# Side-chain swaps in a nanobody directed at a Bacillota peroxiredoxin

The target was a thioredoxin-dependent peroxiredoxin from Bacillota, a member of a family of peroxide-reducing enzymes. The site spanned a helical face and the loops and strands beside it, and the binder was a 125-residue nanobody. All structures and binding effects were computed, not measured, and may be mistaken.

Target sequence: MLEEGMKAPDFTLPDKDGNAVRLSDYLGKKVVLYCYPKDNTPGCSRQAAAFAHYYWEFCDQGVIIIGLSKDSEASHRKFAEKYDLPFMLLSDSEHKTLEDYGVWQKKKSGGKVVRTTFLIDEKGNLEKIWRKVKPDQNAGEILSYLKQ

Starting nanobody: QVQLVESGGGSVQAGGSLRLSCAASGRTFSIYWMAWFRQAPGKERENVAVIGSKSSRIYYAESVKGRFTISRDNAKNTVYLQMNSLKPEDTAVYYCAAVARPGGLPNEPNTYAYWGQGTQVTVSS

The predicted pose of the binder on its target:
């Protein structure tokens, strides 16, 4: 189980357009990596909309927002277009990164993502972890934490 | 692959208005995030406004909120900056910038791949 203070596992994953995005390229900036179960479900849509609502305040704090799920690039493109999402959505279709972050809960016929958000500091270490988050409250919680 | 040309700059008295235009050429304009930055003499280039590839994601620097309006016309491949209630502090060279996929913060200059040559705005008291 990842704990605060540990190094965030690095990854390289495709965005909605197939561009490779590597976490360690963001050293020097804080990153909010929010892991969610599935595009276009009510909870995930509310969570994405909340991050979009606060997006510019995160930008003013110098914070990068990344959404992570196992959905395909095509699904992410449709999801981002439907809700006009301004931040990156990364596809972990083989759930390896979700496993490395300890948020992949195995089930009899696959698995599901436990809704978890990681704040990664400028040095690439886990600063704060929100587990089993309520989807429409999580973005505001993180922003309040960042403004302390 | 994208060329940006600003226009509409000039001199105006405080309280006046100017409308800047940024014409884009090259590939499909509609996928680009567009921004206005400005640089006053002796100062670093700073973000003024950002507009996402769709018109619904708009950002203004605190110093210009309520006075400036960014908009885009994808049919004309043009971004606009309507500047009202101008102040001497708004005097700067204004730059248009574009990126297809912002990999960083859209209010930072390093996020943008393409830049115009700039247009001078001078506001006299």
């Amino acid at each position: 189980m990842l704990e605060e203070g540990m190094k965030a596992p690095d990854f390289t994953l495709p965005d909605k357009d197939g561009n490779a995005v590597r976490l360690s390229d963001y050293l020097g900036k804080k990153v909010v990596l929010y892991c969610y179960p599935k595009d276009n479900t009510p909870g995930c849509s509310r969570q994405a909309a909340a991050f979009a609502h606060y997006y510019w305040e995160f930008c003013d704090q110098g914070v990068i927002i990344i959404g992570l799920s196992k959905d395909s690039e095509a699904s992410h493109r449709k999801f981002a277009e439907k809700y006009d999402l301004p931040f990156m959505l990364l596809s972990d279709s083989e759930h390896k990164t979700l496993e490395d972050y300890g948020v992949w809960q195995k089930k009899k016929s696959g698995g599901k993502v436990v809704r978890t958000t990681f704040l990664i500091d400028e040095k690439g270490n886990l600063e704060k972890i929100w587990r089993k988050v309520k989807p429409d409250q999580n973005a505001g919680e993180i922003l309040s934490y960042l403004k302390q | 692959q994208v060329q940006l040309v600003e226009s509409g700059g000039g001199s105006v008295q405080a309280g006046g208005s100017l409308r800047l235009s940024c014409a884009a050429s090259g590939r499909t304009f509609s996928i680009y995030w567009m921004a206005w930055f400005r640089q006053a003499p002796g100062k670093e280039r700073e973000n003024v406004a950002v507009i996402g590839s769709k018109s619904s994601r708009i950002y203004y620097a605190e110093s210009v909120k309520g006075r400036f309006t960014i908009s885009r016309d994808n049919a004309k491949n043009t971004v606009y900056l309507q500047m009202n209630s101008l102040k001497p502090e708004d005097t700067a060279v204004y730059y248009c910038a574009a990126v297809a996929r912002p990999g960083g913060l859209p209010n930072e200059p390093n996020t943008y791949a393409y830049w115009g040559q700039g247009t001078q705005v001078t506001v006299s008291s």

Numbering ran sequentially along each chain and followed no antibody scheme. The target presented a hydrophobic patch, including Tyr55, Trp56, Ile64 and Pro86, flanked by the acidic Asp60, Glu81 and Asp84. Each step applied several binder swaps together to the best design so far and was compared with it.

Step 1. Serine 56 to aspartate was paired with asparagine 107 to serine. Ser56 had hydrogen-bonded to target Asp84, and Asn107 had grazed target Cys59 and Asp60. The modelled interaction got much weaker, and the swaps were dropped. Ser107 made no steady contact, and binder Lys54 lost its salt bridge to target Glu81. The new aspartate sat close to Asp84, so charge repulsion probably contributed.

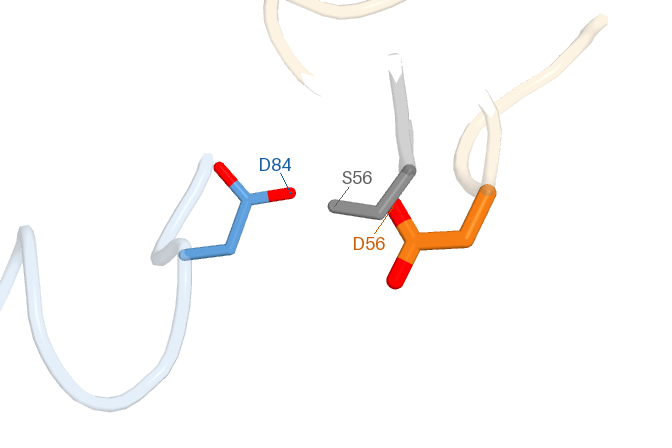
Serine 56 to aspartate beside target Asp84, with the old side chain gray, the new one orange and target residues blue. Only one of the repeated predictions is pictured each time, with dashes for its possible hydrogen bonds; some don't hold up in repeat predictions, and the text doesn't count them.

Step 2. The swaps were tyrosine 59 to methionine, glycine 103 to tyrosine and glycine 104 to threonine. Tyr59 had packed against target Trp56 and Asp60, hydrogen-bonding to the latter. Gly103 had a backbone bond to target Tyr26, and Gly104 brushed target Ile64. The variant was predicted to bind worse and was discarded. Tyr103 added contacts with target Asp15, Asn19, Val21 and Met88, while Thr104 touched little. Met59 kept only Trp56, and that loss, or reduced loop flexibility, may have outweighed the gains.

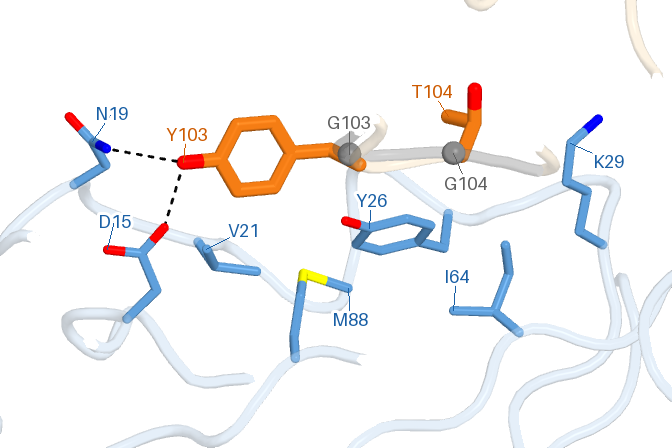
Glycine 103 to tyrosine and glycine 104 to threonine, with target Asp15, Asn19, Tyr26, Ile64 and Met88.

Step 3. Glycine 104 to proline and asparagine 107 to phenylalanine altered two CDR3 residues that had lain lightly against target Ile64 and Cys59, respectively. The pair was predicted to be very harmful and was rejected. Pro104 packed against target Ile64 and Met88, and Phe107 against target Trp56 and Cys59. However, the binder shifted, losing both salt bridges from CDR2 and its hydrogen bond to target Asp60. The added packing apparently came at the expense of polar contacts.

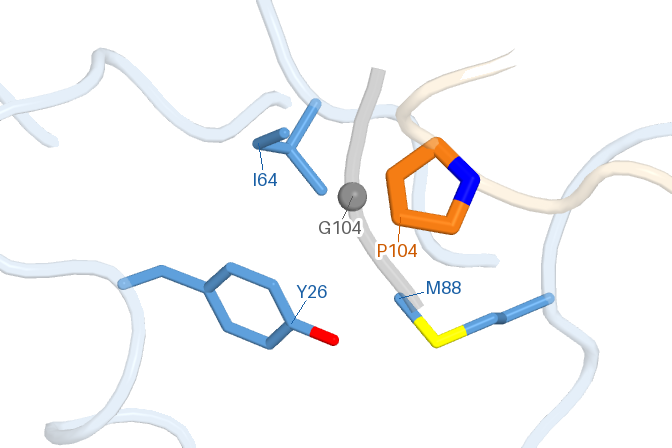
Glycine 104 to proline, with target Tyr26, Ile64 and Met88.

Step 4. Valine 50 to arginine came with glycine 103 to leucine and asparagine 107 to leucine. Val50 had rested on target Trp56, Gly103 had bonded to target Tyr26, and Asn107 had made only glancing contact. Predicted binding fell sharply, and none was kept. No reliable binding position emerged, so the cause was uncertain, although a long, charged arginine plausibly fitted poorly in valine's hydrophobic spot.

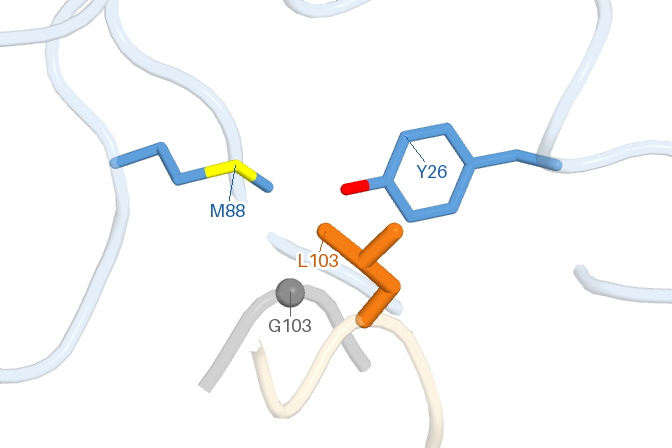
Glycine 103 to leucine, with target Tyr26 and Met88.

Step 5. Three CDR2 swaps were made: serine 56 to glycine, arginine 57 to tyrosine and isoleucine 58 to threonine. Ser56 had hydrogen-bonded to target Asp84, Arg57 had formed a salt bridge with it, and the Ile58 backbone had bonded to target Trp56. The design was predicted to bind far worse and was set aside. Thr58 kept its backbone bond and Tyr57 still packed on target Asp84 and Pro86, but Gly56 lost contact. Both CDR2 salt bridges disappeared, probably leaving the acidic edge poorly matched.

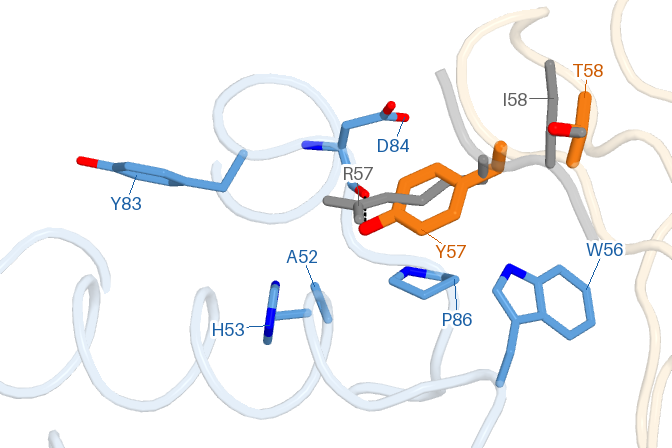
Arginine 57 to tyrosine and isoleucine 58 to threonine, with target Trp56, Tyr83, Asp84 and Pro86.

Step 6. Arginine 57 to tryptophan accompanied leucine 105 to aspartate. Arg57 had paired with target Asp84, and Leu105 had nestled among target Lys29, Cys59, Gly62 and Ile64. The modelled interaction became far weaker, and both were abandoned. The binder could not be placed with confidence. Losing a salt bridge and putting charge against a largely nonpolar pocket were both plausible causes.

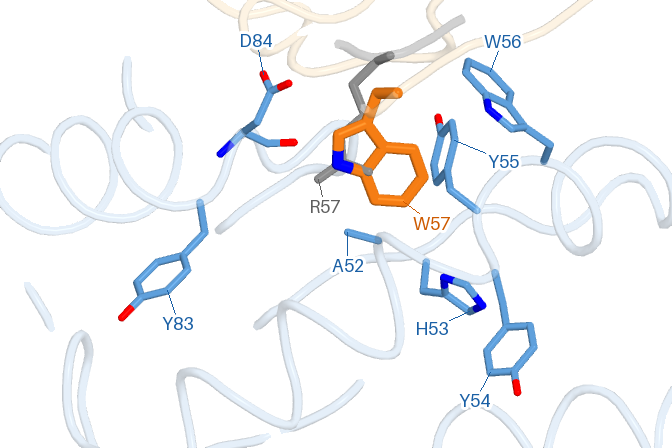
Arginine 57 to tryptophan, with target Ala52, His53, Trp56, Tyr83 and Asp84.

Step 7. Proline 102 to leucine was combined with asparagine 107 to lysine. Pro102 had no lasting contact, and Asn107 had grazed target Cys59 and Asp60. The pair was predicted to be helpful and gave the new best design so far. Lys107 formed a salt bridge with target Asp60, while Leu102 brushed target Tyr55, Pro86 and Met88. The charge pairing was the likelier explanation, although neither swap was tested alone.

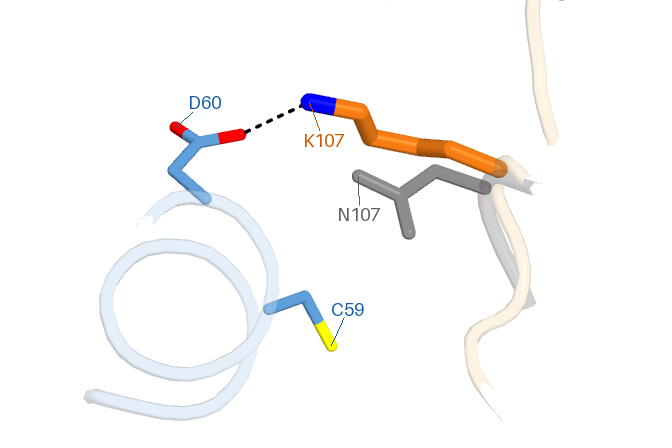
Asparagine 107 to lysine, with target Cys59 and Asp60.

Step 8. The swaps were tyrosine 32 to asparagine, lysine 54 to serine and proline 106 to leucine. Tyr32 had no steady contact, Lys54 had a salt bridge to target Glu81, and Pro106 lay against target Tyr55, Trp56 and Cys59. The modelled interaction got stronger, and all three were carried forward. Asn32 skimmed target Lys16, and Ser54 bonded to target Asp84 through both backbone and side chain. Leu106 packed on target Tyr55 and Pro86 and made a backbone bond to Tyr55, perhaps because leucine has the amide hydrogen that proline lacks. Binder Trp33 traded target Trp56 for Asp84 and Leu85, suggesting a broader resettling.

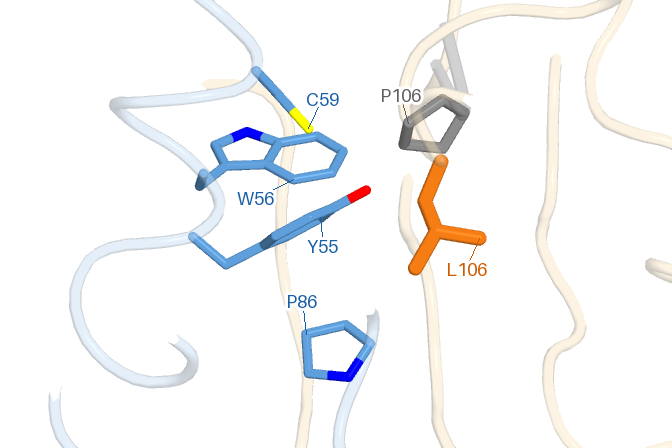
Proline 106 to leucine, with target Tyr55, Trp56, Cys59 and Pro86.

Step 9. Arginine 101 to asparagine, leucine 102 to glycine and glycine 103 to valine changed consecutive CDR3 residues. In the best design so far, these had touched target Asn19, Pro86 and Phe87, and Tyr26, respectively. Binding was predicted to be much worse, and the swaps were discarded. Asn101 and Gly102 made only faint contacts, and Val103 met target Pro86 in place of Tyr26. Binder Ser53 also lost its bonds to target Asp84, suggesting that the disturbance spread to CDR2.

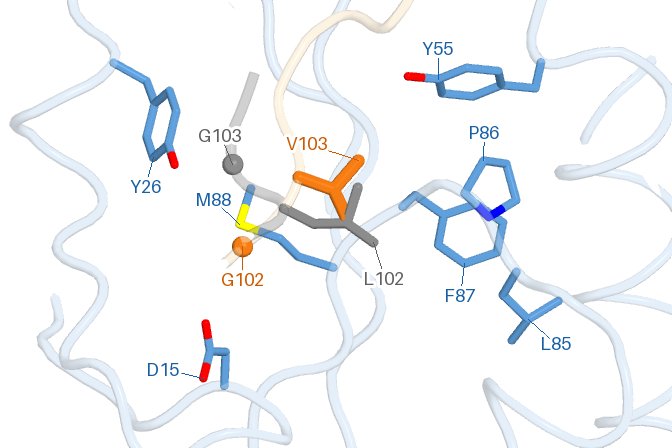
Glycine 103 to valine and leucine 102 to glycine, with target Tyr26, Pro86, Phe87 and Met88.

Step 10. Glycine 104 to isoleucine was paired with glutamate 108 to tryptophan. Gly104 had skimmed target Tyr55 and Ile64, and Glu108 had a salt bridge to target Lys29. The swaps were predicted to be strongly harmful and were dropped. Ile104 packed against target Tyr26, Ile64 and Met88, but Trp108 scarcely reached Lys29, and binder Trp33 left target Asp84 and Leu85. As in step 3, bulk at position 104 may have pushed other contacts apart.

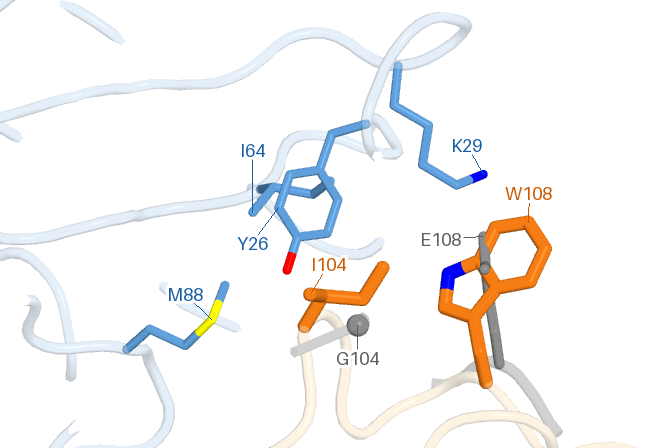
Glycine 104 to isoleucine and glutamate 108 to tryptophan, with target Tyr26, Lys29, Ile64 and Met88.

Step 11. This step combined tyrosine 59 to glutamine, arginine 101 to glutamate, leucine 102 to alanine and leucine 106 to tyrosine. Tyr59 and Leu106 had both packed on target Tyr55 and Pro86, Arg101 on target Asn19, and Leu102 on target Pro86 and Phe87. The modelled interaction weakened greatly, and nothing was retained. The binder moved: Gln59 held only target Trp56, Glu101 lost contact, Ala102 grazed target Met88, and Tyr106 lay against target Trp56, Cys59 and Asp60. Stripping three side chains from Pro86 probably contributed.

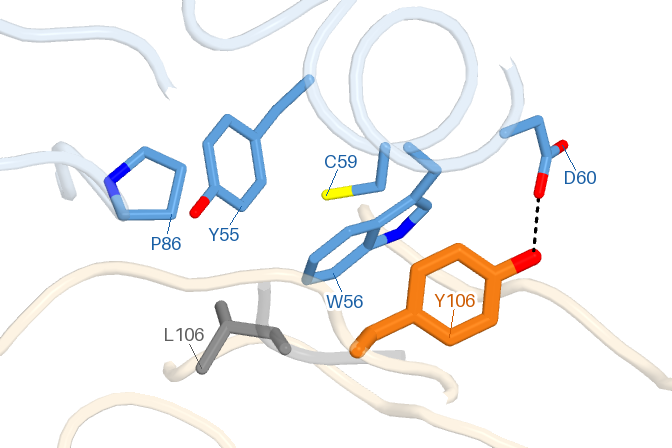
Leucine 106 to tyrosine, with target Tyr55, Trp56, Cys59, Asp60 and Pro86.

Step 12. Arginine 101 to leucine and leucine 106 to tyrosine replaced residues that had touched target Asn19 and the target's Tyr55 and Pro86, respectively. This variant was predicted to bind far worse and was rejected. Leu101 packed on target Met88, while Tyr106 again hydrogen-bonded to target Asp60 and gave up leucine's contacts. The ring may have been too large for leucine's niche, although both designs containing it also lacked Arg101.

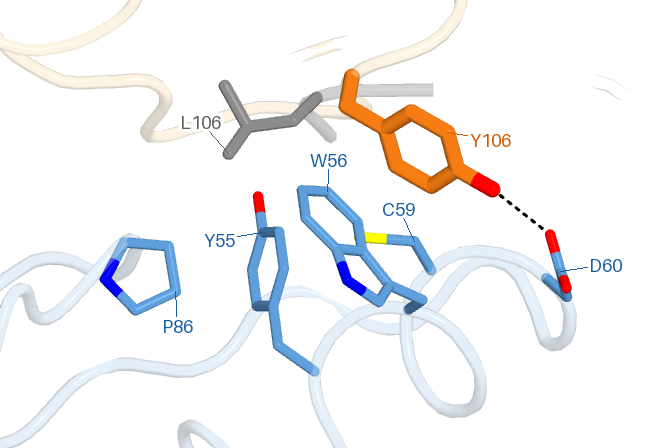
Leucine 106 to tyrosine, shown among target Tyr55, Trp56, Cys59, Asp60 and Pro86.

Step 13. The swaps were valine 50 to leucine, serine 53 to arginine, arginine 57 to leucine and leucine 106 to tryptophan. Val50 had touched target Trp56, Ser53 and Arg57 target Asp84, and Leu106 target Tyr55 and Pro86. The set was predicted to be severely harmful and was discarded. No dependable complex was modelled. Crowding was possible, since three side chains grew, but no single swap could be blamed.

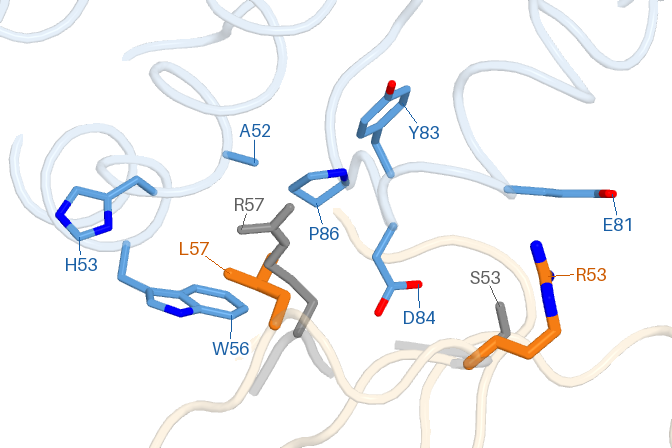
Arginine 57 to leucine and serine 53 to arginine, with target Ala52, Glu81, Tyr83, Asp84 and Pro86.

Step 14. Tryptophan 33 to phenylalanine came with serine 53 to methionine and serine 55 to alanine. Trp33 had covered target Asp84, Leu85 and Pro86, Ser53 had bonded to Asp84, and Ser55 had brushed it. The swaps were predicted to be harmless but brought no gain and were not adopted. Phe33 covered the same residues, Met53 kept the backbone bond, and Ala55 still grazed Asp84. The larger ring and both hydroxyls therefore appeared dispensable.

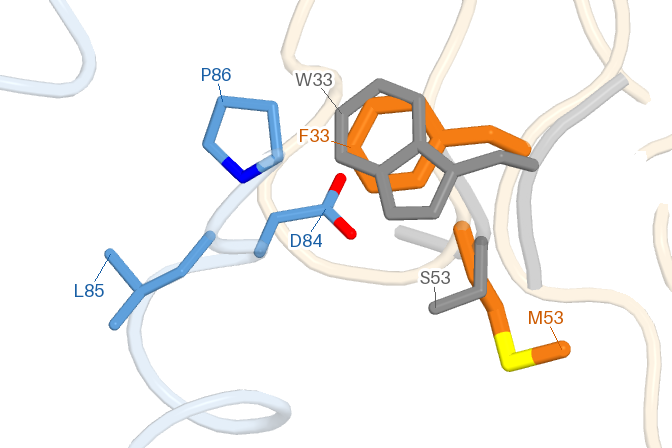
Tryptophan 33 to phenylalanine and serine 53 to methionine, with target Asp84, Leu85 and Pro86.

Step 15. Serine 54 to glutamate, arginine 57 to lysine, tyrosine 59 to leucine and glycine 103 to glutamate were made together. Ser54 and Arg57 had contacted target Asp84, Tyr59 the hydrophobic patch, and Gly103 target Tyr26. The modelled interaction got much weaker, and the variant was dropped. No trustworthy arrangement was found, but Glu54 would probably have faced repulsion from target Glu81 and Asp84, echoing step 1.

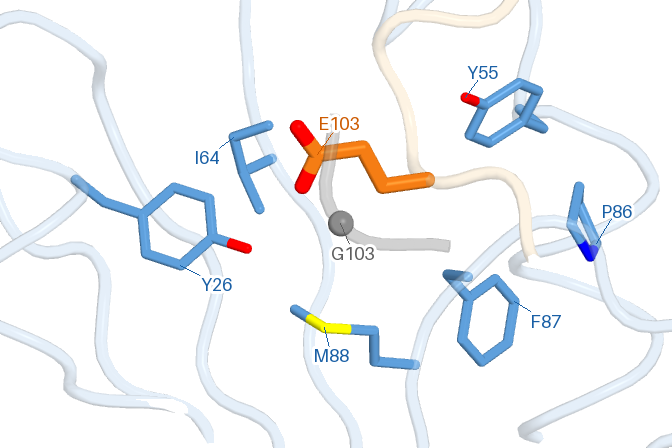
Glycine 103 to glutamate, laid onto the earlier design's pose, with target Tyr26, Tyr55, Ile64 and Met88.

Step 16. The CDR2 swaps were serine 53 to glycine, serine 54 to lysine and arginine 57 to glycine. Both serines had bonded to target Asp84, and Arg57 had touched target Ala52, Tyr83 and Asp84. Predicted binding was about unchanged, so the best design so far stood. All three new residues made backbone bonds to Asp84, and Lys54 packed on target Glu81. These bonds may have compensated for the arginine, which was evidently not essential here.

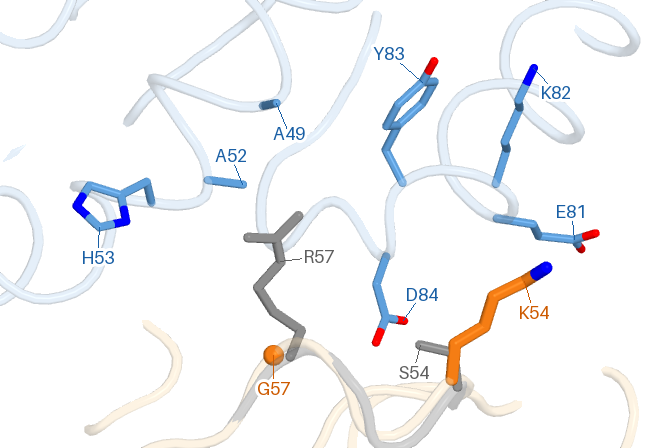
Arginine 57 to glycine and serine 54 to lysine, with target Ala52, Glu81, Tyr83 and Asp84.

Step 17. Tryptophan 33 to phenylalanine and serine 53 to methionine were joined by serine 56 to glycine and threonine 111 to alanine. Trp33 had covered target Asp84 through Pro86, Ser53 had bonded to Asp84, Ser56 had grazed it, and Thr111 had no steady contact. The design was predicted to bind better, and all four were kept. Phe33 and Met53 behaved as in step 14, and Ala111 stayed clear of the target. Gly56 and binder Ser55 gained backbone bonds to Asp84, and binder Asn32 bonded to target Lys16. Glycine may have let CDR2 close around Asp84, though it was not tested alone and had lost contact alongside different neighbors in step 5.

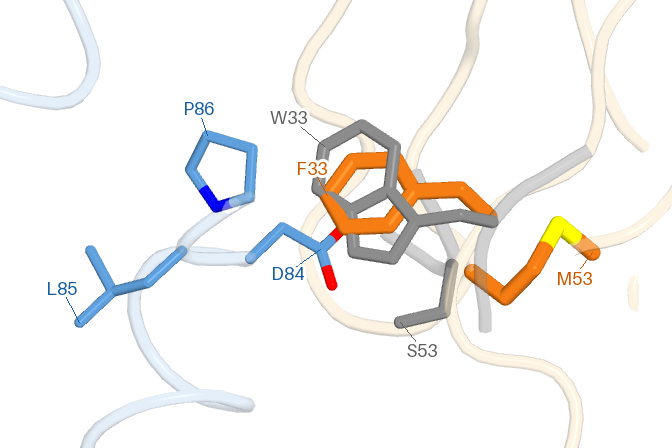
Tryptophan 33 to phenylalanine and serine 53 to methionine, shown against target Asp84, Leu85 and Pro86.

The best design overall combined the swaps of steps 7, 8 and 17. It had a confidently modelled interface and was predicted to bind far better than the starting nanobody.

Final nanobody: QVQLVESGGGSVQAGGSLRLSCAASGRTFSINFMAWFRQAPGKERENVAVIGMSSGRIYYAESVKGRFTISRDNAKNTVYLQMNSLKPEDTAVYYCAAVARLGGLLKEPNAYAYWGQGTQVTVSS

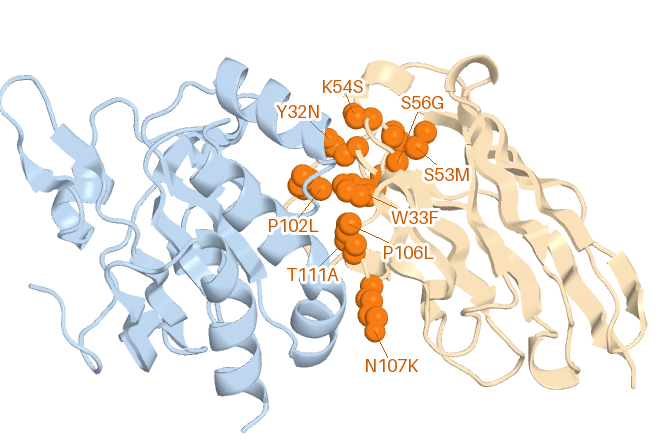
The whole final complex, with the target pale blue, the binder pale orange and side chains that differ from the start as orange spheres.

The predictions favored a binder that ringed target Asp84 with backbone hydrogen bonds from positions 53 to 56, with serine at 54 and 55, glycine at 56 and arginine alongside at 57. They favored covering the target's hydrophobic patch with an aromatic ring at 33, valine at 50, tyrosine at 59 and leucines at 102, 105 and 106. Positive side chains suited the acidic rim, with binder Lys107 meeting target Asp60 and binder Arg101 meeting target Asp15.

Although swaps were never tested singly, the predictions argued against acidic residues near target Asp84 or at binder position 105, large rings at 106, and replacing the glycines at 103 and 104. Extra packing in CDR3 was repeatedly unrewarded when established contacts were lost elsewhere.